The target is chorismate pyruvate-lyase from Gammaproteobacteria.

Target sequence: MNSPSNEIDIADPDLRWFDAGVAPPSLDPEQIALLSDPDSLTQHLIEISDHSFLVELKQEGWQTLASSVLRKTFGPVSSAHRFWSRKTVLLSDNEPVVLAHSLLPEHSLSSPLAEIPRLGVEPLGAFLFKQADLRRESFQLAESSAGYWGRRSMFFTASKPIMVAEFFNPGRKLNRLLMKIAGTEVSGMSIF

Starting minibinder: SLTLRLLQSSPLRGIFIVPRRLYDRFKDFMERYLEEEGVRVDSISYFVGDEAVVIVKVEKFSEPLSEEERAEKALSVMKRIFEEFVERLR

A model of the two together, with the target as the first chain:
């Protein structure tokens, strides 16, 4: 099945990113609720885990971005501008649920974001949510032709941007996360 | 026919699913209701097909409340928004 791998990233050409406020047509409202949830994904995953929650560091290092459209989301940067790319997999009870991919432009590499290259297996979300001045833009949502879903958002702390994306692996744990986050219907009405 | 739904995803977070053609009316009603109740929220909307998904997270009430009171009042406010808007459609 279509599981996220360390080869999936924000610039993957098989991803179709939608503008903020527009969801991929294949999503239902509960799936949109999951993908747009602003709370700590790490904390949600810990809460649905019975035995373990783990982070695996899959790839980390400097890269340039070939996509001018993606580069421009960070402001006016050249094609040679470097980004610290970090990919991790979040596992609940040894099931890979989320591949997280962050892009930290070199011009953001200062306190507090200078710590990001040294995070190791520390969840990036946990680090970001500790920042008192954290601001984020609304999520853009994505669907891949391989059938998995993605979301991305630009975060700002100390006025410095970092883009964070998560790609969700279909499976039992994702379904459990979906049920937790979408919650239950408490009212419903059909009008004729 | 029109189908409207309210999901409660966490103590302070509700999700309204409304027909897209009713979105502007629903948004205006919800915002006025929340203002009158002294409730500040963050909200974001997504559109998919003929539906609008309106996600609302309560940030602050005008009065001091415990965590449990905030959760109870948030659910009550969301339900009343839903019920009163539906009544306007009948």
């Amino acid at each position: 099945m279509n599981s996220p791998s360390n080869e999936i990233d924000i610039a993957d050409p098989d991803l179709r990113w939608f503008d903020a406020g527009v969801a991929p047509p294949s999503l239902d409202p509960e799936q949109i609720a999951l993908l747009s949830d602003p709370d700590s994904l790490t904390q949600h995953l810990i809460e649905i885990s019975d035995h373990s929650f783990l982070v695996e560091l899959k790839q980390e290092g400097w890269q340039t971005l070939a996509s001018s459209v993606l580069r421009k989301t960070f402001g006016p940067v050249s094609s040679a501008h470097r980004f610290w790319s970090r990919k991790t997999v979040l596992l609940s009870d040894n099931e890979p649920v989320v591949l997280a991919h962050s892009l930290l432009p070199e011009h953001s590499l200062s306190s507090p974001l200078a710590e990001i290259p040294r995070l190791g297996v520390e969840p990036l979300g946990a680090f970001l949510f500790k920042q008192a001045d954290l601001r984020r833009e609304s999520f853009q949502l994505a669907e891949s032709s391989a059938g998995y879903w993605g979301r991305r958002s630009m975060f700002f702390t100390a006025s410095k941007p970092i883009m964070v994306a998560e790609f969700f692996n279909p499976g039992r744990k994702l379904n459990r996360l979906l049920m937790k986050i979408a919650g239950t219907e408490v009212s419903g009405m059909s009008i004729f | 026919s029109l189908t409207l739904r309210l999901l409660q995803s966490s103590p302070l977070r509700g999700i309204f699913i409304v027909p897209r053609r009713l979105y502007d009316r629903f948004k205006d009603f919800m915002e006025r209701y929340l203002e009158e109740e002294g409730v500040r929220v963050d909200s974001i909307s997504y559109f998919v097909g003929d539906e609008a998904v309106v996600i609302v997270k309560v940030e602050k009430f005008s009065e001091p409340l415990s965590e449990e009171e905030r959760a109870e009042k948030a659910l009550s406010v969301m339900k009343r928004i839903f019920e009163e808007f539906v009544e306007r459609l009948r």

Every structure and effect on binding described here is a computational prediction, not a measurement.

## Design 1: S9V+Y46S

Would S9V+Y46S likely loosen the binder's hold on the target?

Prediction: Yes, it likely would. Binder Ser9 hydrogen-bonds to the backbone of target Ile181, while Tyr46 lies against target Gly21, Ile32, Ser36 and Leu141. The mutant cannot be placed reliably, so neither mutation can be singled out. The starting design remains the current lead.

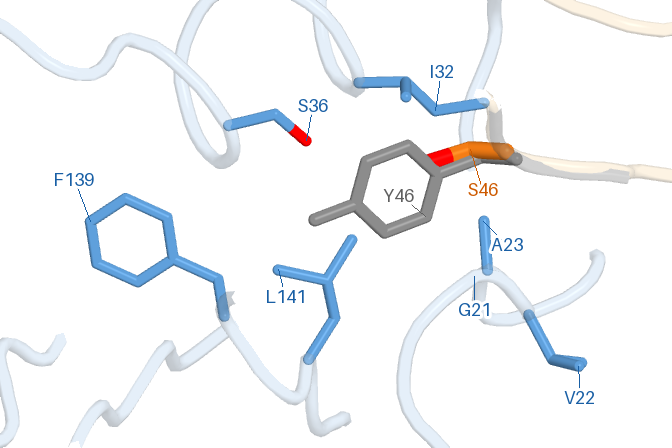
Y46S near target Ile32, Ser36 and Leu141, with the old side chain gray, the new one orange and target residues blue. Each close-up shows one of several predicted models, with close polar atoms joined by dashes; the text goes by what most predictions agree on, which may be fewer bonds.

## Design 2: L75R

Is it true that L75R would impair predicted recognition of the target?

Prediction: No, recognition would improve greatly. Leu75, in the binder's second helix, only grazes target Val186, and arginine finds no lasting partner. Small contact shifts elsewhere don't explain so large a gain. L75R is carried forward.

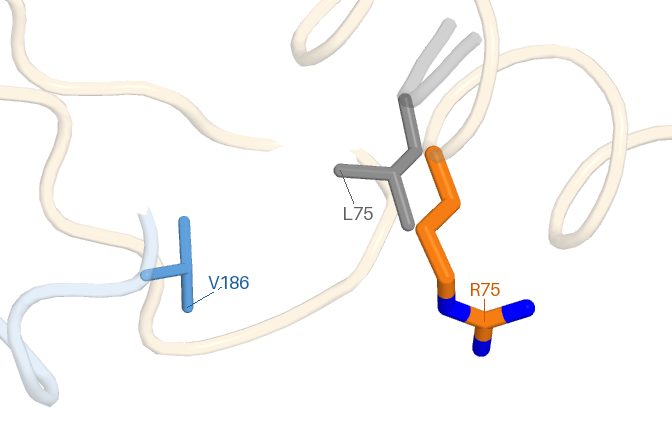
L75R beside target Val186.

## Design 3: Y46V+R90L

Compared with the current lead, is Y46V+R90L expected to bind better?

Prediction: Yes, binding improves, and both mutations stay. On the binder's third strand, Val46 gives up tyrosine's broad packing, while terminal Leu90 makes no stable contact. Binder Thr3 gains a hydrogen bond to target Ser190, but the source of the improvement is unclear.

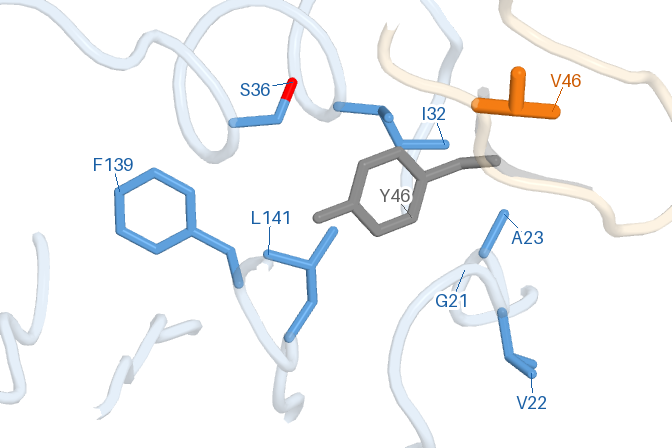
Y46V with target Gly21, Ile32, Ser36 and Leu141.

## Design 4: T3M+R5N

Would T3M+R5N likely compromise the binder's grip?

Prediction: Yes, severely, so both are dropped. On the binder's first strand, Arg5 forms salt bridges with target Glu30 and Glu185; neutral asparagine manages only a hydrogen bond to Glu185. Met3 trades the bond to target Ser190 for packing. Lost charge pairing is a plausible cause, though not isolated.

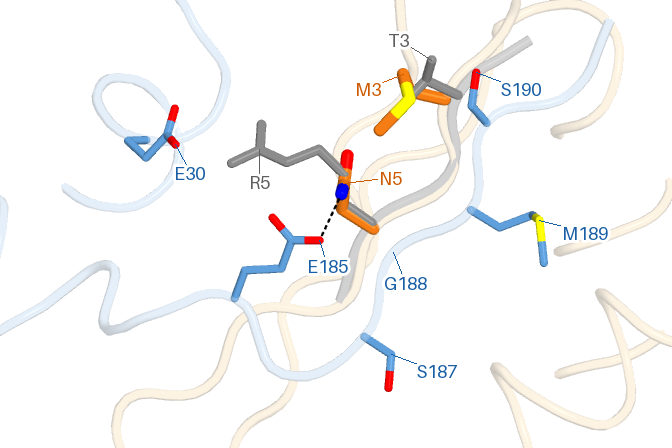
T3M+R5N with target Glu30, Glu185, Met189 and Ser190.

## Design 5: L2F

L2F would impair predicted recognition: true or false?

Prediction: False, recognition stays steady. Binder Phe2 keeps leucine's backbone hydrogen bond to target Ile191 and adds packing there, to no evident benefit. Leu2 stays.

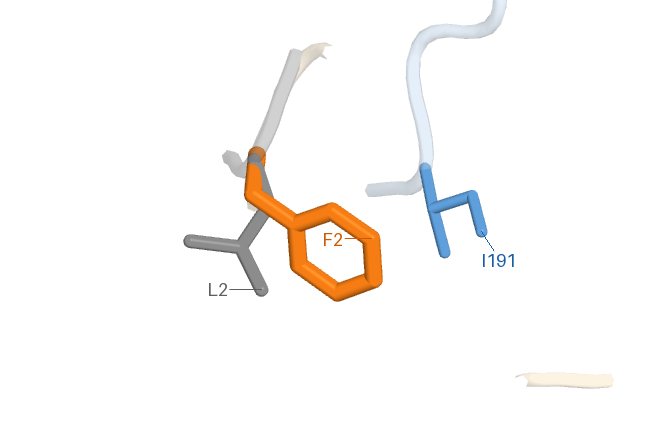
L2F beside target Ile191.

## Design 6: L2Q+S9Y

Does L2Q+S9Y improve modelled binding over the current lead?

Prediction: No, binding declines. Binder Gln2 preserves the backbone pairing. At the strand's other end, Tyr9 reaches target Asp39 but loses serine's bond to the Ile181 backbone. A bulky ring may suit this spot poorly. Neither mutation is kept.

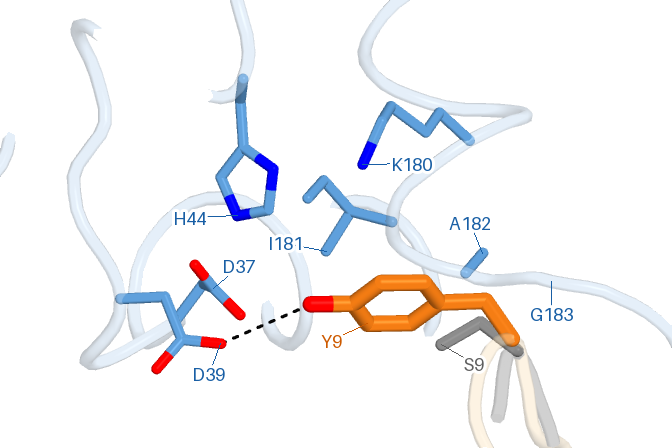
S9Y among target Asp39, Lys180 and Ile181.

## Design 7: F47Y+I55L

Is F47Y+I55L likely to weaken the hold?

Prediction: Unlikely; the hold probably tightens. Binder Tyr47 retains phenylalanine's packing, adds target Val22 and Phe139, and hydrogen-bonds to the Phe139 backbone, presumably through its new hydroxyl. Leu55, on the fourth strand, touches target Ala33 as isoleucine did. Either could contribute, and both join the current lead.

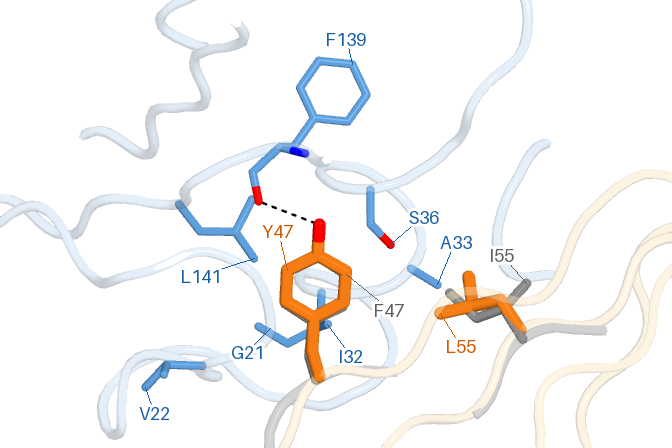
F47Y+I55L with target Val22, Ala33 and Phe139.

## Design 8: L2H

Is it true that modelled recognition would suffer with L2H?

Prediction: No, it holds steady. Binder His2 maintains the backbone bond to target Ile191 and leans on Phe192, which binder Ser1 releases. Backbone pairing seems to accommodate quite different side chains here. The current lead is unchanged.

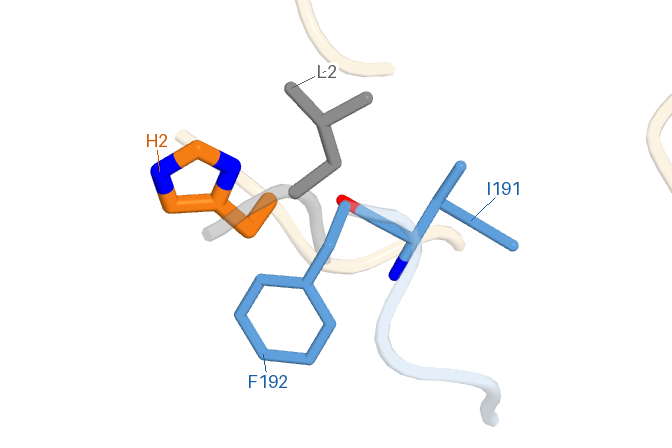
L2H beside target Ile191 and Phe192.

## Design 9: R5K+S9H

Is R5K+S9H expected to bind better than the current lead?

Prediction: No, binding weakens, and both are discarded. Binder Lys5 is still positive but loses the salt bridges to target Glu30 and Glu185, suggesting that arginine's reach and forked tip matter. His9 may share the blame, as it bonds to the backbone of target Lys180 instead of Ile181.

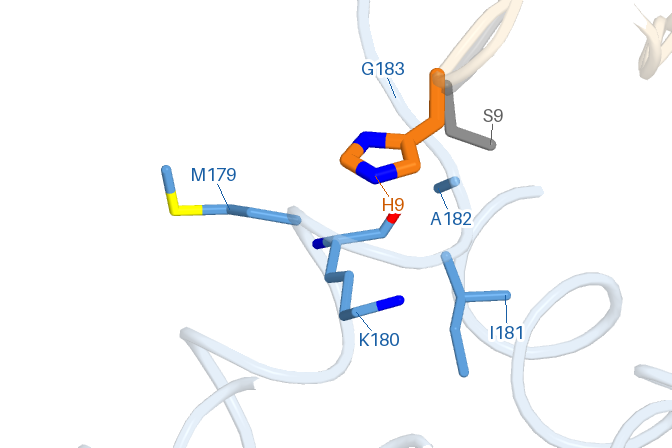
S9H with target Lys180, Ile181 and Gly183.

## Design 10: R13E+K79E

Would R13E+K79E likely loosen the grip?

Prediction: Yes, probably. Arg13, on the binder's second strand, forms a salt bridge with target Asp37. Glutamate puts a negative charge beside Asp37 and Asp39, likely causing repulsion. Helical Glu79 loses lysine's faint contact with target Val186 and Ser187. Neither is retained.

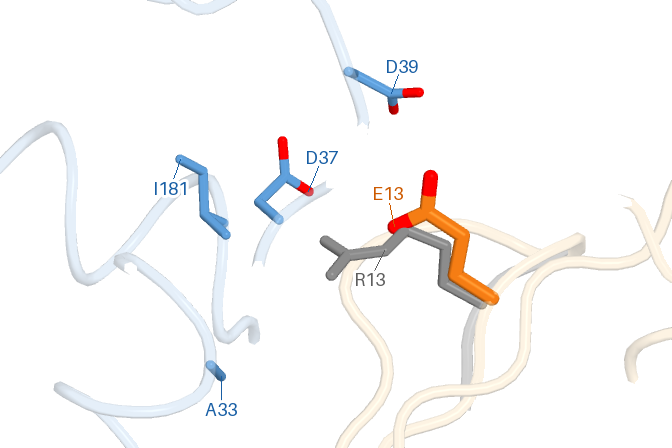
R13E near target Asp37 and Asp39.

## Design 11: L6F+Y47L

L6F+Y47L would impair predicted recognition: is that so?

Prediction: No, recognition is about the same. Binder Phe6 reproduces leucine's contacts with target Val186 and Ser187. Leu47 loses tyrosine's packing but pairs with the backbone of target Gly21 and Ala23, while binder Val46 gains packing nearby, perhaps compensating. The current lead stands.

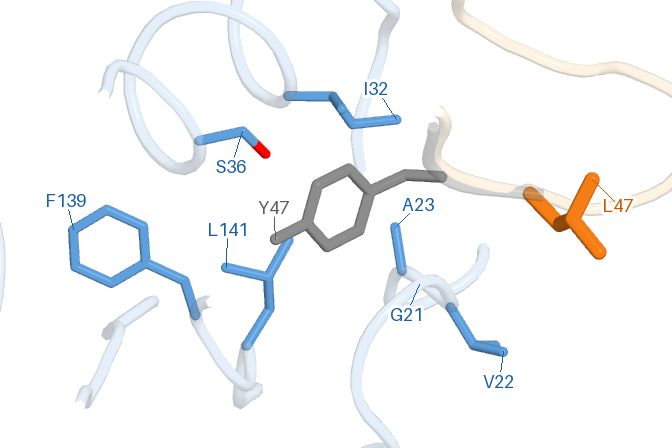
Y47L with target Gly21, Ala23, Ile32 and Phe139.

## Design 12: L4F+R13N

Does L4F+R13N beat the current lead in computed binding?

Prediction: No, binding declines. Binder Phe4 keeps the backbone bond to target Met189, while Asn13 replaces the salt bridge to target Asp37 with a hydrogen bond to Asp39. Binder Thr3 and Ser9 also lose hydrogen bonds, so the cost may be spread out. Both mutations are dropped.

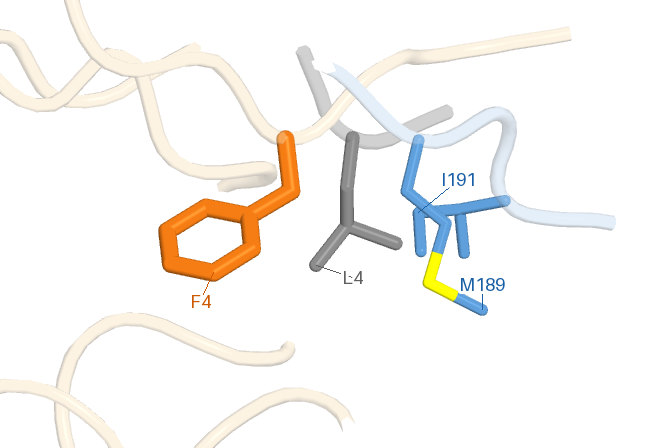
L4F beside target Met189 and Ile191.

## Design 13: L2E+S9H

Would L2E+S9H likely compromise the hold?

Prediction: Yes, so neither is kept. Binder Glu2 and His9 preserve the bonds to the backbones of target Ile191 and Ile181, respectively. However, binder Thr3 and Leu89 lose contacts with target Ser190 and Ile191. The cause is uncertain, though replacing Ser9 again accompanies a decline.

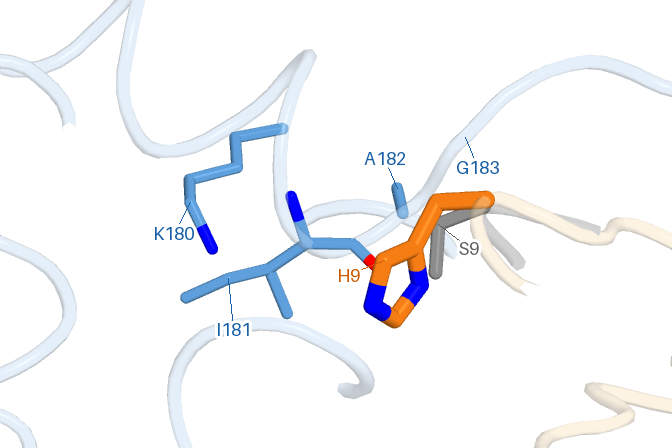
S9H among target Lys180, Ile181, Ala182 and Gly183.

## Design 14: Q8L+K57V

Is it true that Q8L+K57V would harm predicted recognition?

Prediction: True, and by a lot. Binder Leu8 retains glutamine's contacts with target Thr184 and Val186, but Val57, on the fourth strand, cannot replace lysine's salt bridge to target Asp39. That loss may drive the decline, alongside contacts lost along the binder's first strand. The pair is discarded.

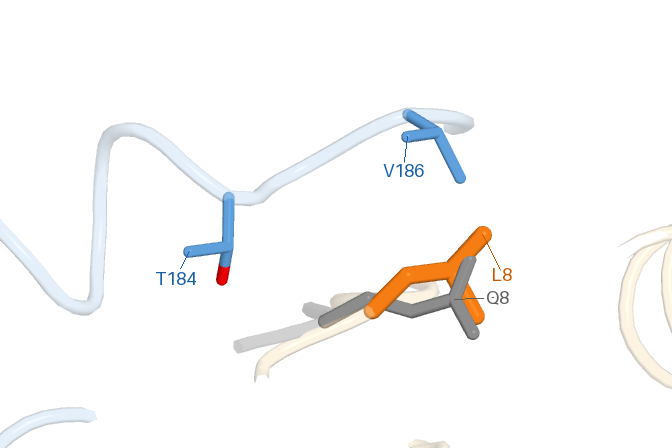
Q8L near target Thr184 and Val186, with the old binder overlaid on the new pose.

## Design 15: L2Y+S45A

Compared with the current lead, does L2Y+S45A improve modelled binding?

Prediction: Yes, and both are carried forward. Binder Tyr2 adds packing against target Ile191, although phenylalanine did so without benefit. Ala45 skims target Gly21 where serine skimmed Ser36, and binder Val46 takes over from Tyr47 in packing against target Val22 and Ala23. This third-strand rearrangement may contribute.

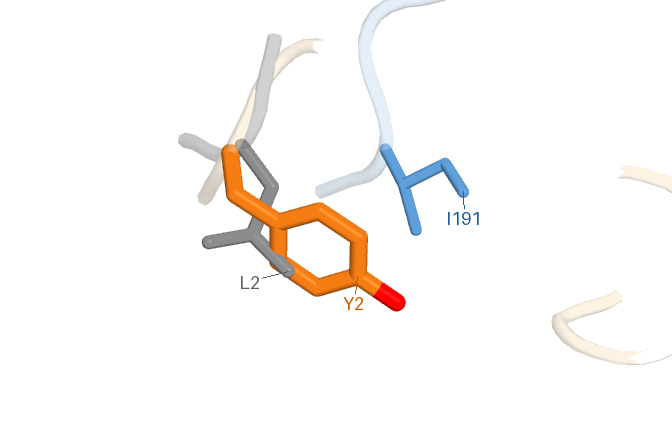
L2Y beside target Ile191.

## Design 16: V18I

Is V18I likely to weaken the grip?

Prediction: Unlikely; it probably stays the same. Neither side chain at this second-strand position consistently reaches the target, so the binder keeps Val18.

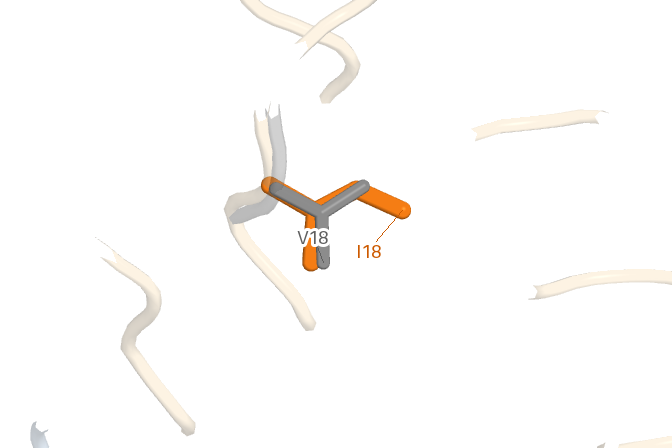
V18I, with no target residue close enough to show.

## Design 17: R13S+V48S

R13S+V48S would impair modelled recognition: true or false?

Prediction: False, recognition stays level. Binder Ser13 forfeits salt bridges to target Asp37 and Asp39, and Ser48 only brushes target Ala23, Pro25 and Ile32, where valine sat snugly. The contacts don't explain this tolerance. The current lead stands.

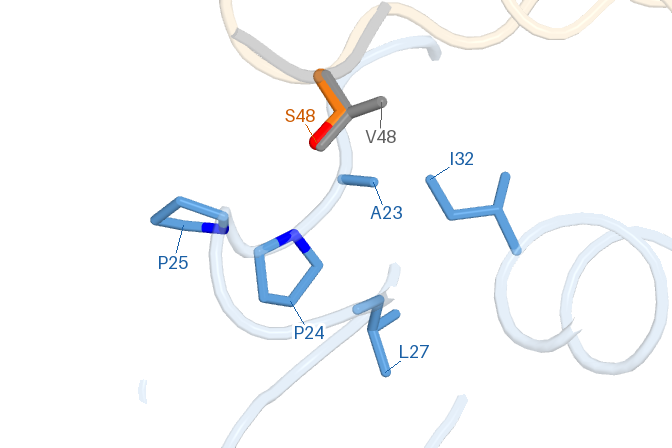
V48S near target Ala23, Pro25 and Ile32.

## Design 18: R13K

Is R13K expected to bind better than the current lead?

Prediction: No, binding is on a par. Binder Lys13 preserves the salt bridges to target Asp37 and Asp39, so either positive side chain appears to fit. Arg13 stays.

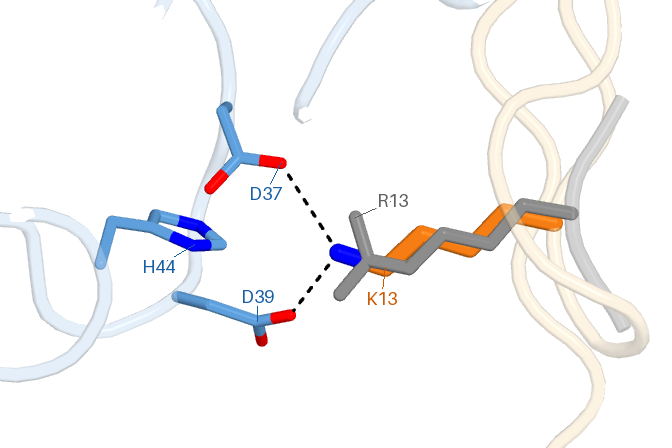
R13K with target Asp37, Asp39 and His44.

## What this target wants

The best design is design 15, which carries L2Y+S45A+Y46V+F47Y+I55L+L75R+R90L. It has a confidently modelled interface and is predicted to bind far better than the start.

Final sequence: SYTLRLLQSSPLRGIFIVPRRLYDRFKDFMERYLEEEGVRVDSIAVYVGDEAVVLVKVEKFSEPLSEEERAEKARSVMKRIFEEFVERLL

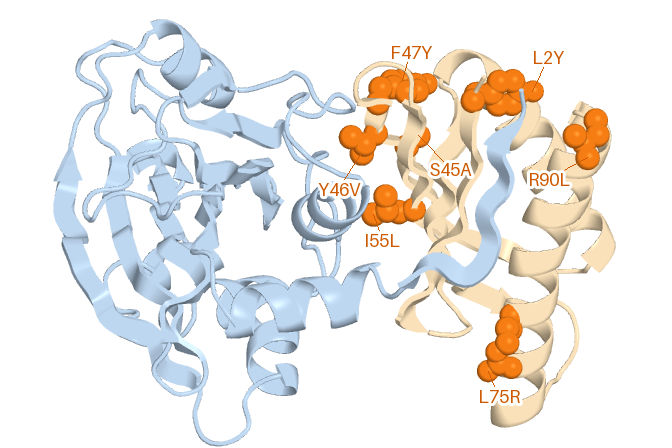
The final complex, with the target pale blue, the binder pale orange and mutated side chains as orange spheres.

The predictions favor a first strand whose positions 2, 4, 6 and 8 pair with the target backbone from Thr184 to Ile191. Position 2 accepts leucine or an aromatic ring. Small, polar Ser9 looks worth keeping: every design replacing it fares worse, though each carries a second mutation.

They also favor positive charges facing the target's acids, especially binder Arg5 against Glu30 and Glu185, and Lys57 against Asp39. Paired mutations that remove either charge give the largest predicted losses. Binder position 13 accepts lysine, and even serine in one pairing, but a negative charge there is best avoided.

Binder Val46, Tyr47, Val48, Val53 and Leu55 supply a largely nonpolar face for the target's Gly21 to Pro25 loop and adjoining helix, with some room for substitution. Finally, the predictions strongly favor arginine over leucine at binder position 75, a gain that direct contacts leave unexplained.